Biochemist: The target is mosquito NADH dehydrogenase [ubiquinone] 1 alpha subcomplex subunit 2: MRLSLLRAARLSPALKELRVHLCQTGEESKGVREFVSSQYAALKRDNPKLPILIRECSGVQPRLWARYEMGKEKSVSLTNAAAADVAKHIAQLGQ
The starting binder is an antibody Fv: VH: EVQLEESGGGLVTPGGSLRLSCAASGYEFGGRWESWVRQTPEKRLEWVAFIISLFNLISYPDTVKGRFTISRDDAKNTLYLQMSSLQSEDTAMYYCTRQVKSNNYYWGRGTTLTVSS VL: QAVVTQESALTTSPGETVTLTCRSSTGAVTENNFVNWVQEKPDHLFTGLIGATSDRSAGVPVRFSGSLIGGKAALTITGAQTEDEAIYFCALDYVLHTVFGGGTKLTVL

Predicted starting complex, target first:
Amino acid sequence: MRLSLLRAARLSPALKELRVHLCQTGEESKGVREFVSSQYAALKRDNPKLPILIRECSGVQPRLWARYEMGKEKSVSLTNAAAADVAKHIAQLGQ
Amino acid sequence: EVQLEESGGGLVTPGGSLRLSCAASGYEFGGRWESWVRQTPEKRLEWVAFIISLFNLISYPDTVKGRFTISRDDAKNTLYLQMSSLQSEDTAMYYCTRQVKSNNYYWGRGTTLTVSS
Amino acid sequence: QAVVTQESALTTSPGETVTLTCRSSTGAVTENNFVNWVQEKPDHLFTGLIGATSDRSAGVPVRFSGSLIGGKAALTITGAQTEDEAIYFCALDYVLHTVFGGGTKLTVL
């Protein structure tokens, strides 16, 4: 699976917030760090009103959280995910 | 409401090529997950391609990789499956599917491909 | 190579609660598998019921619910009805590919 060049990538209006938890140095978060460094700016540009919170904490296991209407949340583990896997999980939660 | 209509199925000899089309109508929202799924004569469902508009992610199972190509024309709201080097094992009913939002998953009515001599 | 396993057939009666399960050969089913449940009725009518493990599709009756129980995905029909007689497939996402179960034939007598 290969990330393509940046395109219009609007997430569903039902998605109210994304939160990405990661460790700034841990091996388990390497792919998440790669995703943030390469794709965050484009994702935020294409979704300017969507809060996309990047939370770095030493020793935390990386995780993706999505919040929807009525306070509903879902999350998935990003442990040892490659950058492309992170992109797919964002699509899965935000479509 | 979203409606999906497949077309382009038919009878093909082994080694042949065919392109399936799936026209979509109704509400359209970016960030779509679209795929082709087939049901074999034995009634098994098999995923054969997906494309996710977010990040333009495309993937195929090994059984069709190199022979099938998924694509879409956003102006026509149409999904395609180009198939080549067809084999008898590709005989199936082919469905396009579209997921818009986490809880809206649509299926078409299918189009039949028969690969036989 | 992941194999997804479902009960081949189940029988229930109108008004009863029935649970269909979906197991992965690779281990426990989790939220990372984004489980989908699909109903097939005669004449190749496929209806998506549940996505992302527990999200009921628009228009699907509330008697259908999806969950994770004991390391398996579960589709529960609370108060089964005669029109629920169908074949039910689960699909598990393994990021690079999606794998369908073999389907469960539900009979409602």
How does it sit?

Structural biologist: All structures and binding effects here come from prediction, not from experiment. Numbering is sequential along each chain; binder residues carry VH or VL, and the rest are the target's. VH W33 and VH I52 rest against K88 in the last helix, and VL D93 forms a salt bridge with it. VL CDR-L1 lies along the strand at V76 and S77.

Biochemist: True or false: VH I52F, in CDR-H2, would favor binding.

Structural biologist: False; it is predicted to disfavor binding strongly. Isoleucine touches K88, whereas phenylalanine yields no reliable pose, perhaps because the ring lacks room.

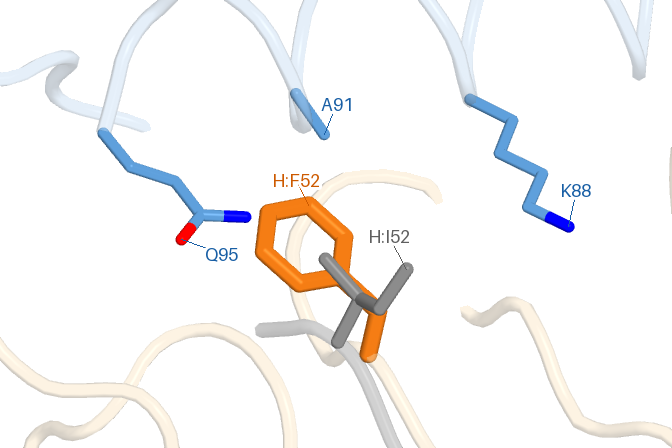
VH I52F near target K88, A91 and Q95, with the old side chain gray, the new orange and target residues blue. Here and below, any dashes link polar atoms that lie close in one sampled model; a bond that most other predictions lack is treated as absent in the text.

Biochemist: Would you keep or drop VL V95K, in CDR-L3?

Structural biologist: Keep it as the incumbent; predicted binding improves greatly. Like valine, lysine touches D85 and hydrogen-bonds to K88 through its backbone. It adds a salt bridge to D85 and a hydrogen bond to the N80 backbone, so length and positive charge seem to suit this acidic spot.

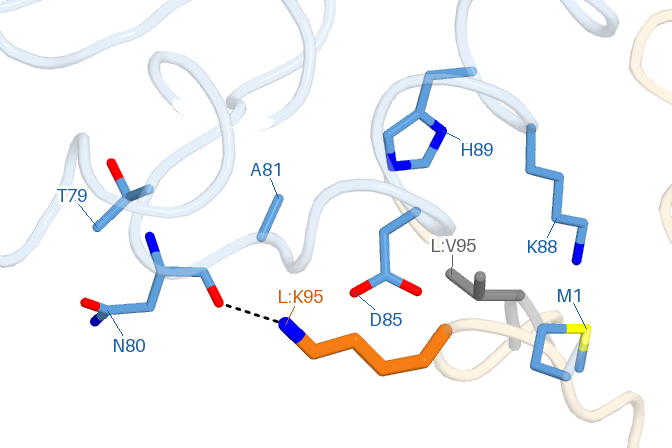
VL V95K near target N80, D85 and K88.

Biochemist: Should I expect VL K95Y to leave binding intact or change it?

Structural biologist: Expect a large change for the worse. Tyrosine lies against D85 and H89 but gives up the salt bridge and the N80 bond, which ring packing apparently cannot replace.

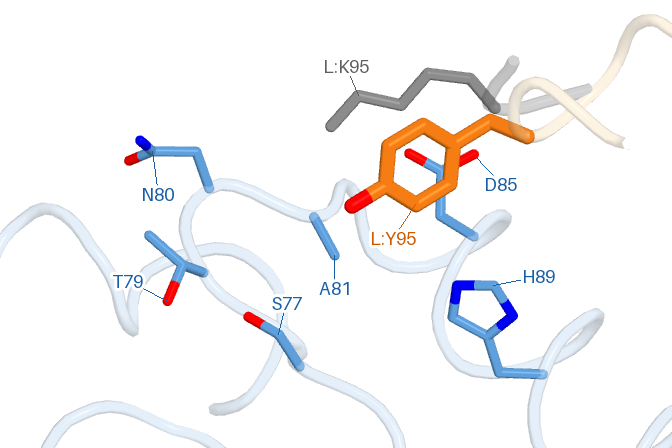
VL K95Y near target N80, D85 and H89.

Biochemist: Might VH L57N, in CDR-H2, bind more poorly?

Structural biologist: Yes, poorer binding is expected. Leucine rests on K88, while asparagine only grazes A84 and A87. A small polar group probably covers this part of the helix badly.

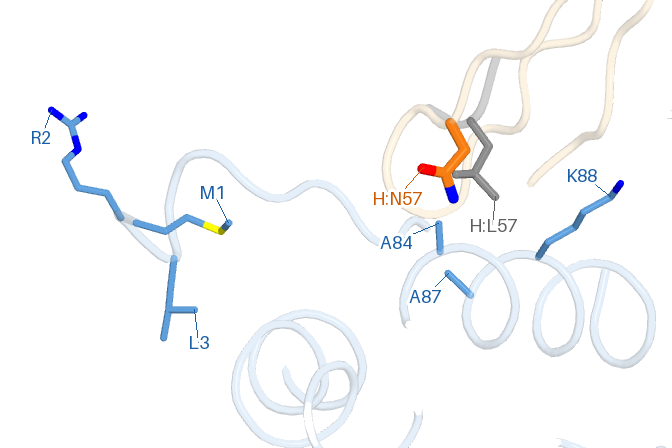
VH L57N near target A84, A87 and K88.

Biochemist: What happens to affinity with VH N56L in CDR-H2 and VH S102K in CDR-H3?

Structural biologist: Predicted affinity holds steady, so the incumbent stays. The marginal asparagine becomes a leucine touching L5, and the lysine, like the serine, hardly reaches the target. Both positions look peripheral.

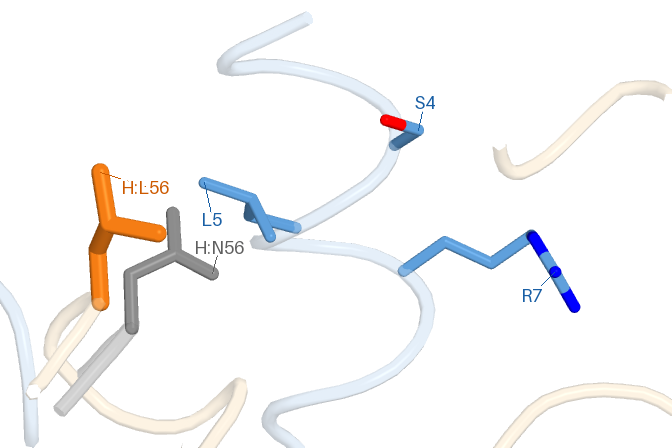
VH N56L near target S4, L5 and R7.

Biochemist: After VL N32S in CDR-L1 and VL K95P, does the binder attach better?

Structural biologist: No, it is predicted to attach far less well, with no trustworthy pose. The asparagine touches V76 and S77 and bonds to the S77 backbone, which serine may be too short to do. Proline lacks lysine's charge and constrains the loop. Either edit could be responsible.

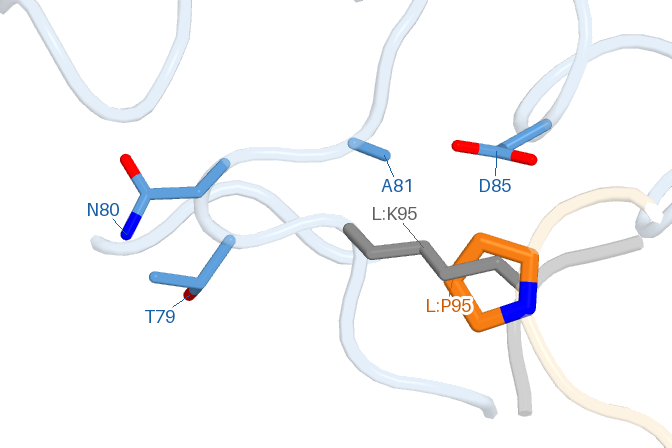
VL K95P near target N80 and D85.

Biochemist: True or false: VH R32N in CDR-H1, with VH L57Y, would favor binding.

Structural biologist: False; the pair is predicted to disfavor it. Arginine only brushes Q95, whereas asparagine touches it and bonds to the R10 backbone. Tyrosine trades leucine's K88 contact for A84 and A87. That loss echoes VH L57N and may matter, but the edits aren't separated.

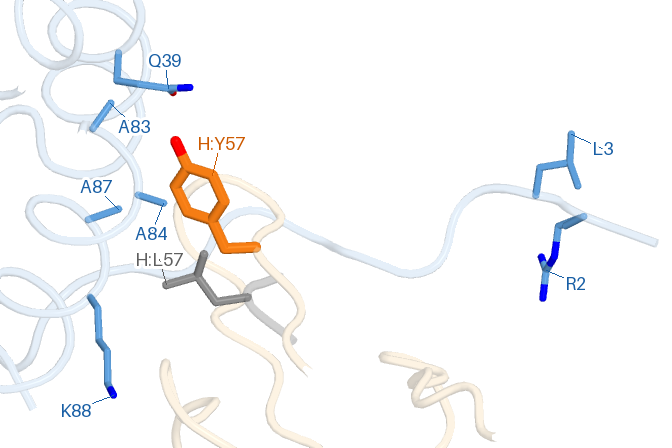
VH L57Y near target A84, A87 and K88.

Biochemist: Keep or drop VH G31V in CDR-H1 with VH Q99K in CDR-H3?

Structural biologist: Keep them; modelled binding improves, making this the incumbent. Glycine barely reaches Q95, while valine nestles against nonpolar A9 and L11 and forms a backbone-to-backbone bond with R10. Position 99 goes from no stable contact to a backbone hydrogen bond with Q95. Both could contribute.

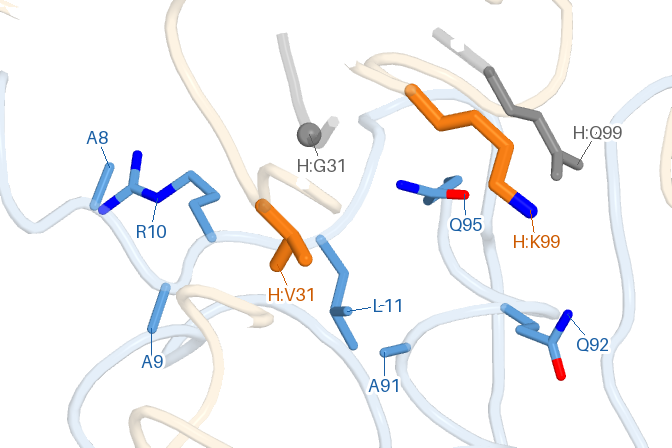
VH G31V and VH Q99K near target A9, R10, L11 and Q95.

Biochemist: Should I expect VH W33I in CDR-H1 and VH F50Q in CDR-H2 to leave binding intact?

Structural biologist: Expect a change for the better, and a new incumbent. Tryptophan lies on K88 and Q92; isoleucine touches Q95 instead. Phenylalanine has by now lost steady contact, while glutamine hydrogen-bonds to K88. Removing two rings may ease crowding and give the lysine a polar partner, though neither edit is tested alone.

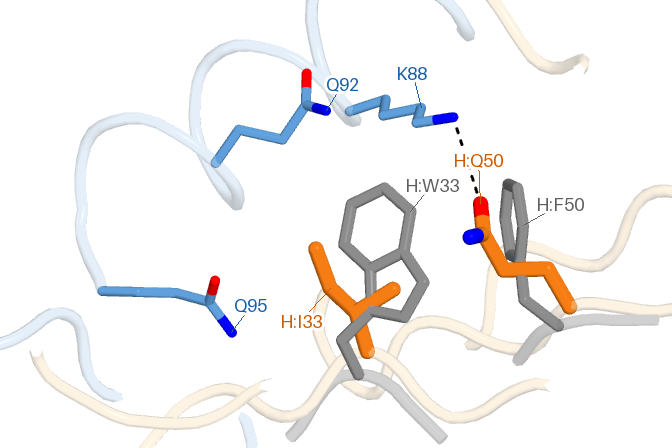
VH W33I and VH F50Q near target K88, Q92 and Q95.

Biochemist: Might VH K99N with VL N32M bind more poorly?

Structural biologist: Yes, much poorer binding is expected. The new asparagine keeps the backbone bond to Q95 and adds another. Methionine still touches V76 and S77 but loses the S77 backbone bond, and VH V31 lets go of A9 and R10. Those losses plausibly outweigh the gain.

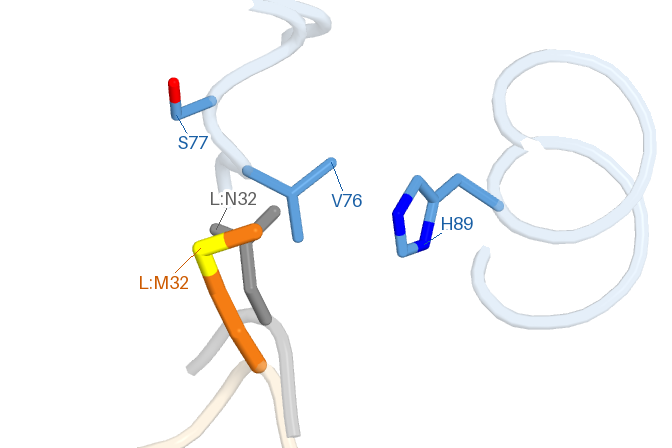
VL N32M near target V76, S77 and H89.

Biochemist: What happens to affinity with VL E31S, in CDR-L1?

Structural biologist: It holds steady in the prediction, so the edit isn't kept. Glutamate skims S75 and V76, and serine bonds to the S75 backbone. A bond at the rim may offer little over one to water.

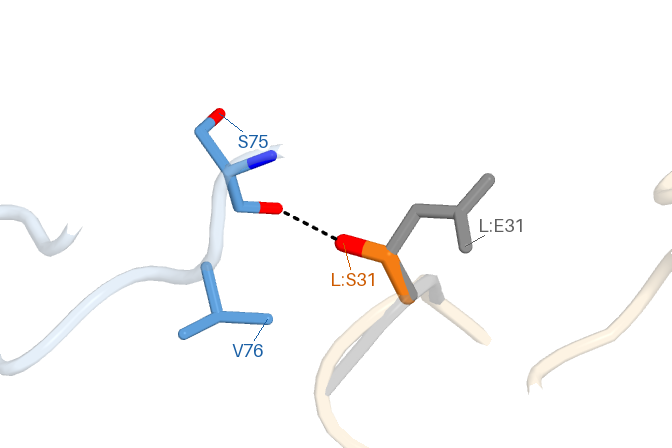
VL E31S near target S75 and V76.

Biochemist: After VH Y27D in CDR-H1 and VL F34W in CDR-L1, does it attach better?

Structural biologist: No, about as before in the model, so neither is kept. VH position 27 has no lasting contact either way. Tryptophan covers V76, Q92 and L93 as phenylalanine does, and turns packing against H89 into a hydrogen bond. Either ring seems to fit.

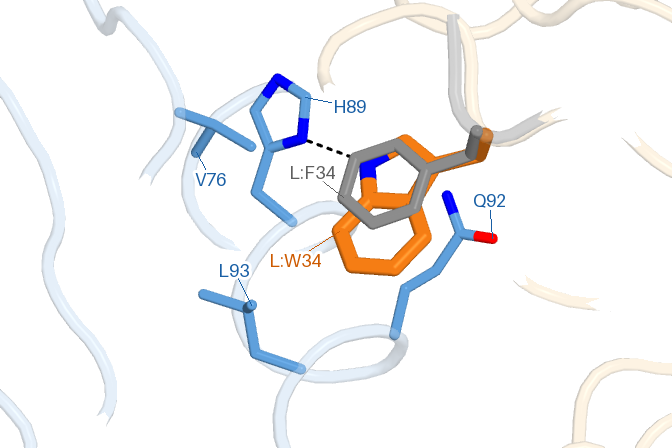
VL F34W near target V76, H89, Q92 and L93.

Biochemist: True or false: VH F29P in CDR-H1, with VH V100A in CDR-H3, would favor binding.

Structural biologist: False; predicted binding is unaffected, and the incumbent stands. Proline forfeits phenylalanine's contact with R7, which suggests that contact is dispensable. Alanine, like valine, scarcely meets Q95.

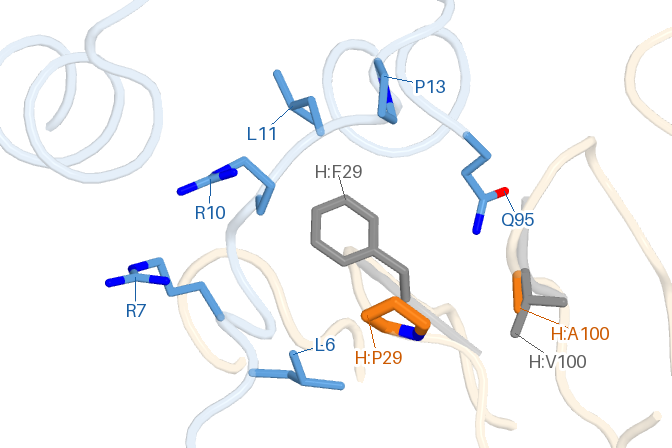
VH F29P and VH V100A near target R7 and Q95.

Biochemist: Keep or drop VH I52Y with VH K99R?

Structural biologist: Drop them; predicted binding suffers badly. Tyrosine keeps the K88 contact, adds A91 and bonds to Q92, and arginine switches from Q95 to Q92. Meanwhile VH Q50 loses its bond to K88, and VH V31 its bond to Q95. Given VH I52F, I suspect the ring, but arginine may share the blame.

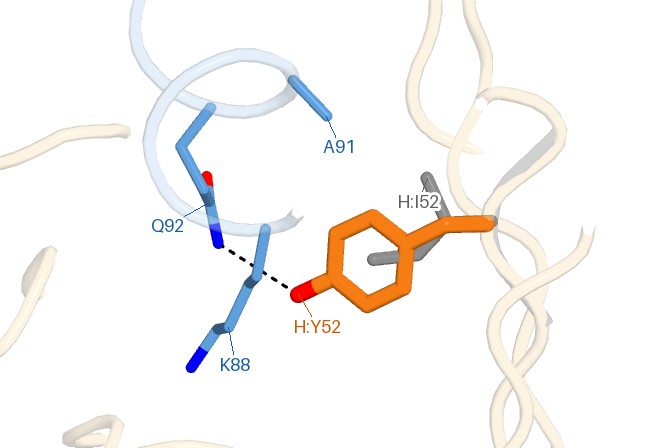
VH I52Y near target K88, A91 and Q92.

Biochemist: Should I expect VH K99S to leave binding intact or change it?

Structural biologist: Expect it intact, so the incumbent remains. Serine keeps the backbone bond to Q95 and adds another, so lysine's charge looks unnecessary. Asparagine makes the same bonds, which points to VL N32M in that earlier pair without proving it.

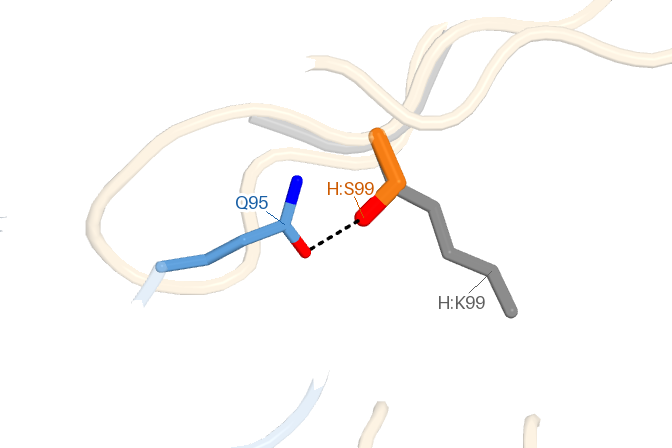
VH K99S near target Q95.

Biochemist: Which design comes out best?

Structural biologist: The one with VH G31V, W33I, F50Q and Q99K plus VL V95K. It has a confident modelled interface and is predicted to bind far better than the start.

Its sequence is: VH: EVQLEESGGGLVTPGGSLRLSCAASGYEFGVRIESWVRQTPEKRLEWVAQIISLFNLISYPDTVKGRFTISRDDAKNTLYLQMSSLQSEDTAMYYCTRKVKSNNYYWGRGTTLTVSS VL: QAVVTQESALTTSPGETVTLTCRSSTGAVTENNFVNWVQEKPDHLFTGLIGATSDRSAGVPVRFSGSLIGGKAALTITGAQTEDEAIYFCALDYKLHTVFGGGTKLTVL

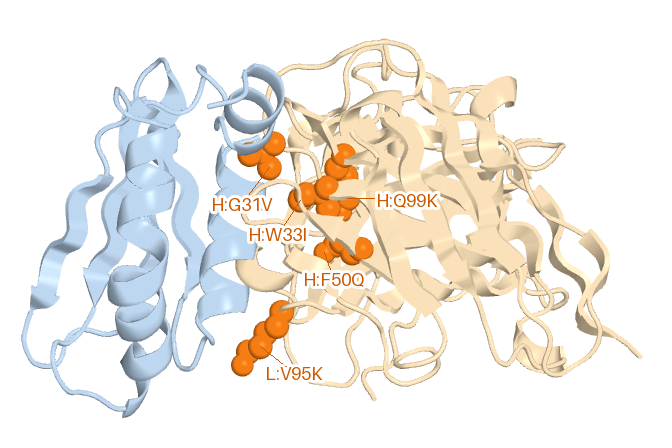
The final complex, with the target pale blue, the binder pale orange and side chains that differ from the start as orange spheres.

Biochemist: So what does this target want?

Structural biologist: The predictions favor lysine at VL 95, reaching N80 and D85, although its salt bridge doesn't persist in the final model. Around K88, they favor polar partners, VH Q50 and VL D93, alongside aliphatic VH I52 and VH L57. Compact nonpolar side chains fit VH 31, against A9 and L11, and VH 33, against Q95, though each arrives with another edit. VH L54 and VH F55 cover nonpolar helix surfaces. Asparagine suits VL 32, bonding to the S77 backbone; VL 34 accepts phenylalanine or tryptophan, and VH 99 lysine or serine.

They argue against aromatic rings at VH 52 and against replacing VL K95, VL N32 or VH L57. Extra contacts at the rim bring little predicted gain.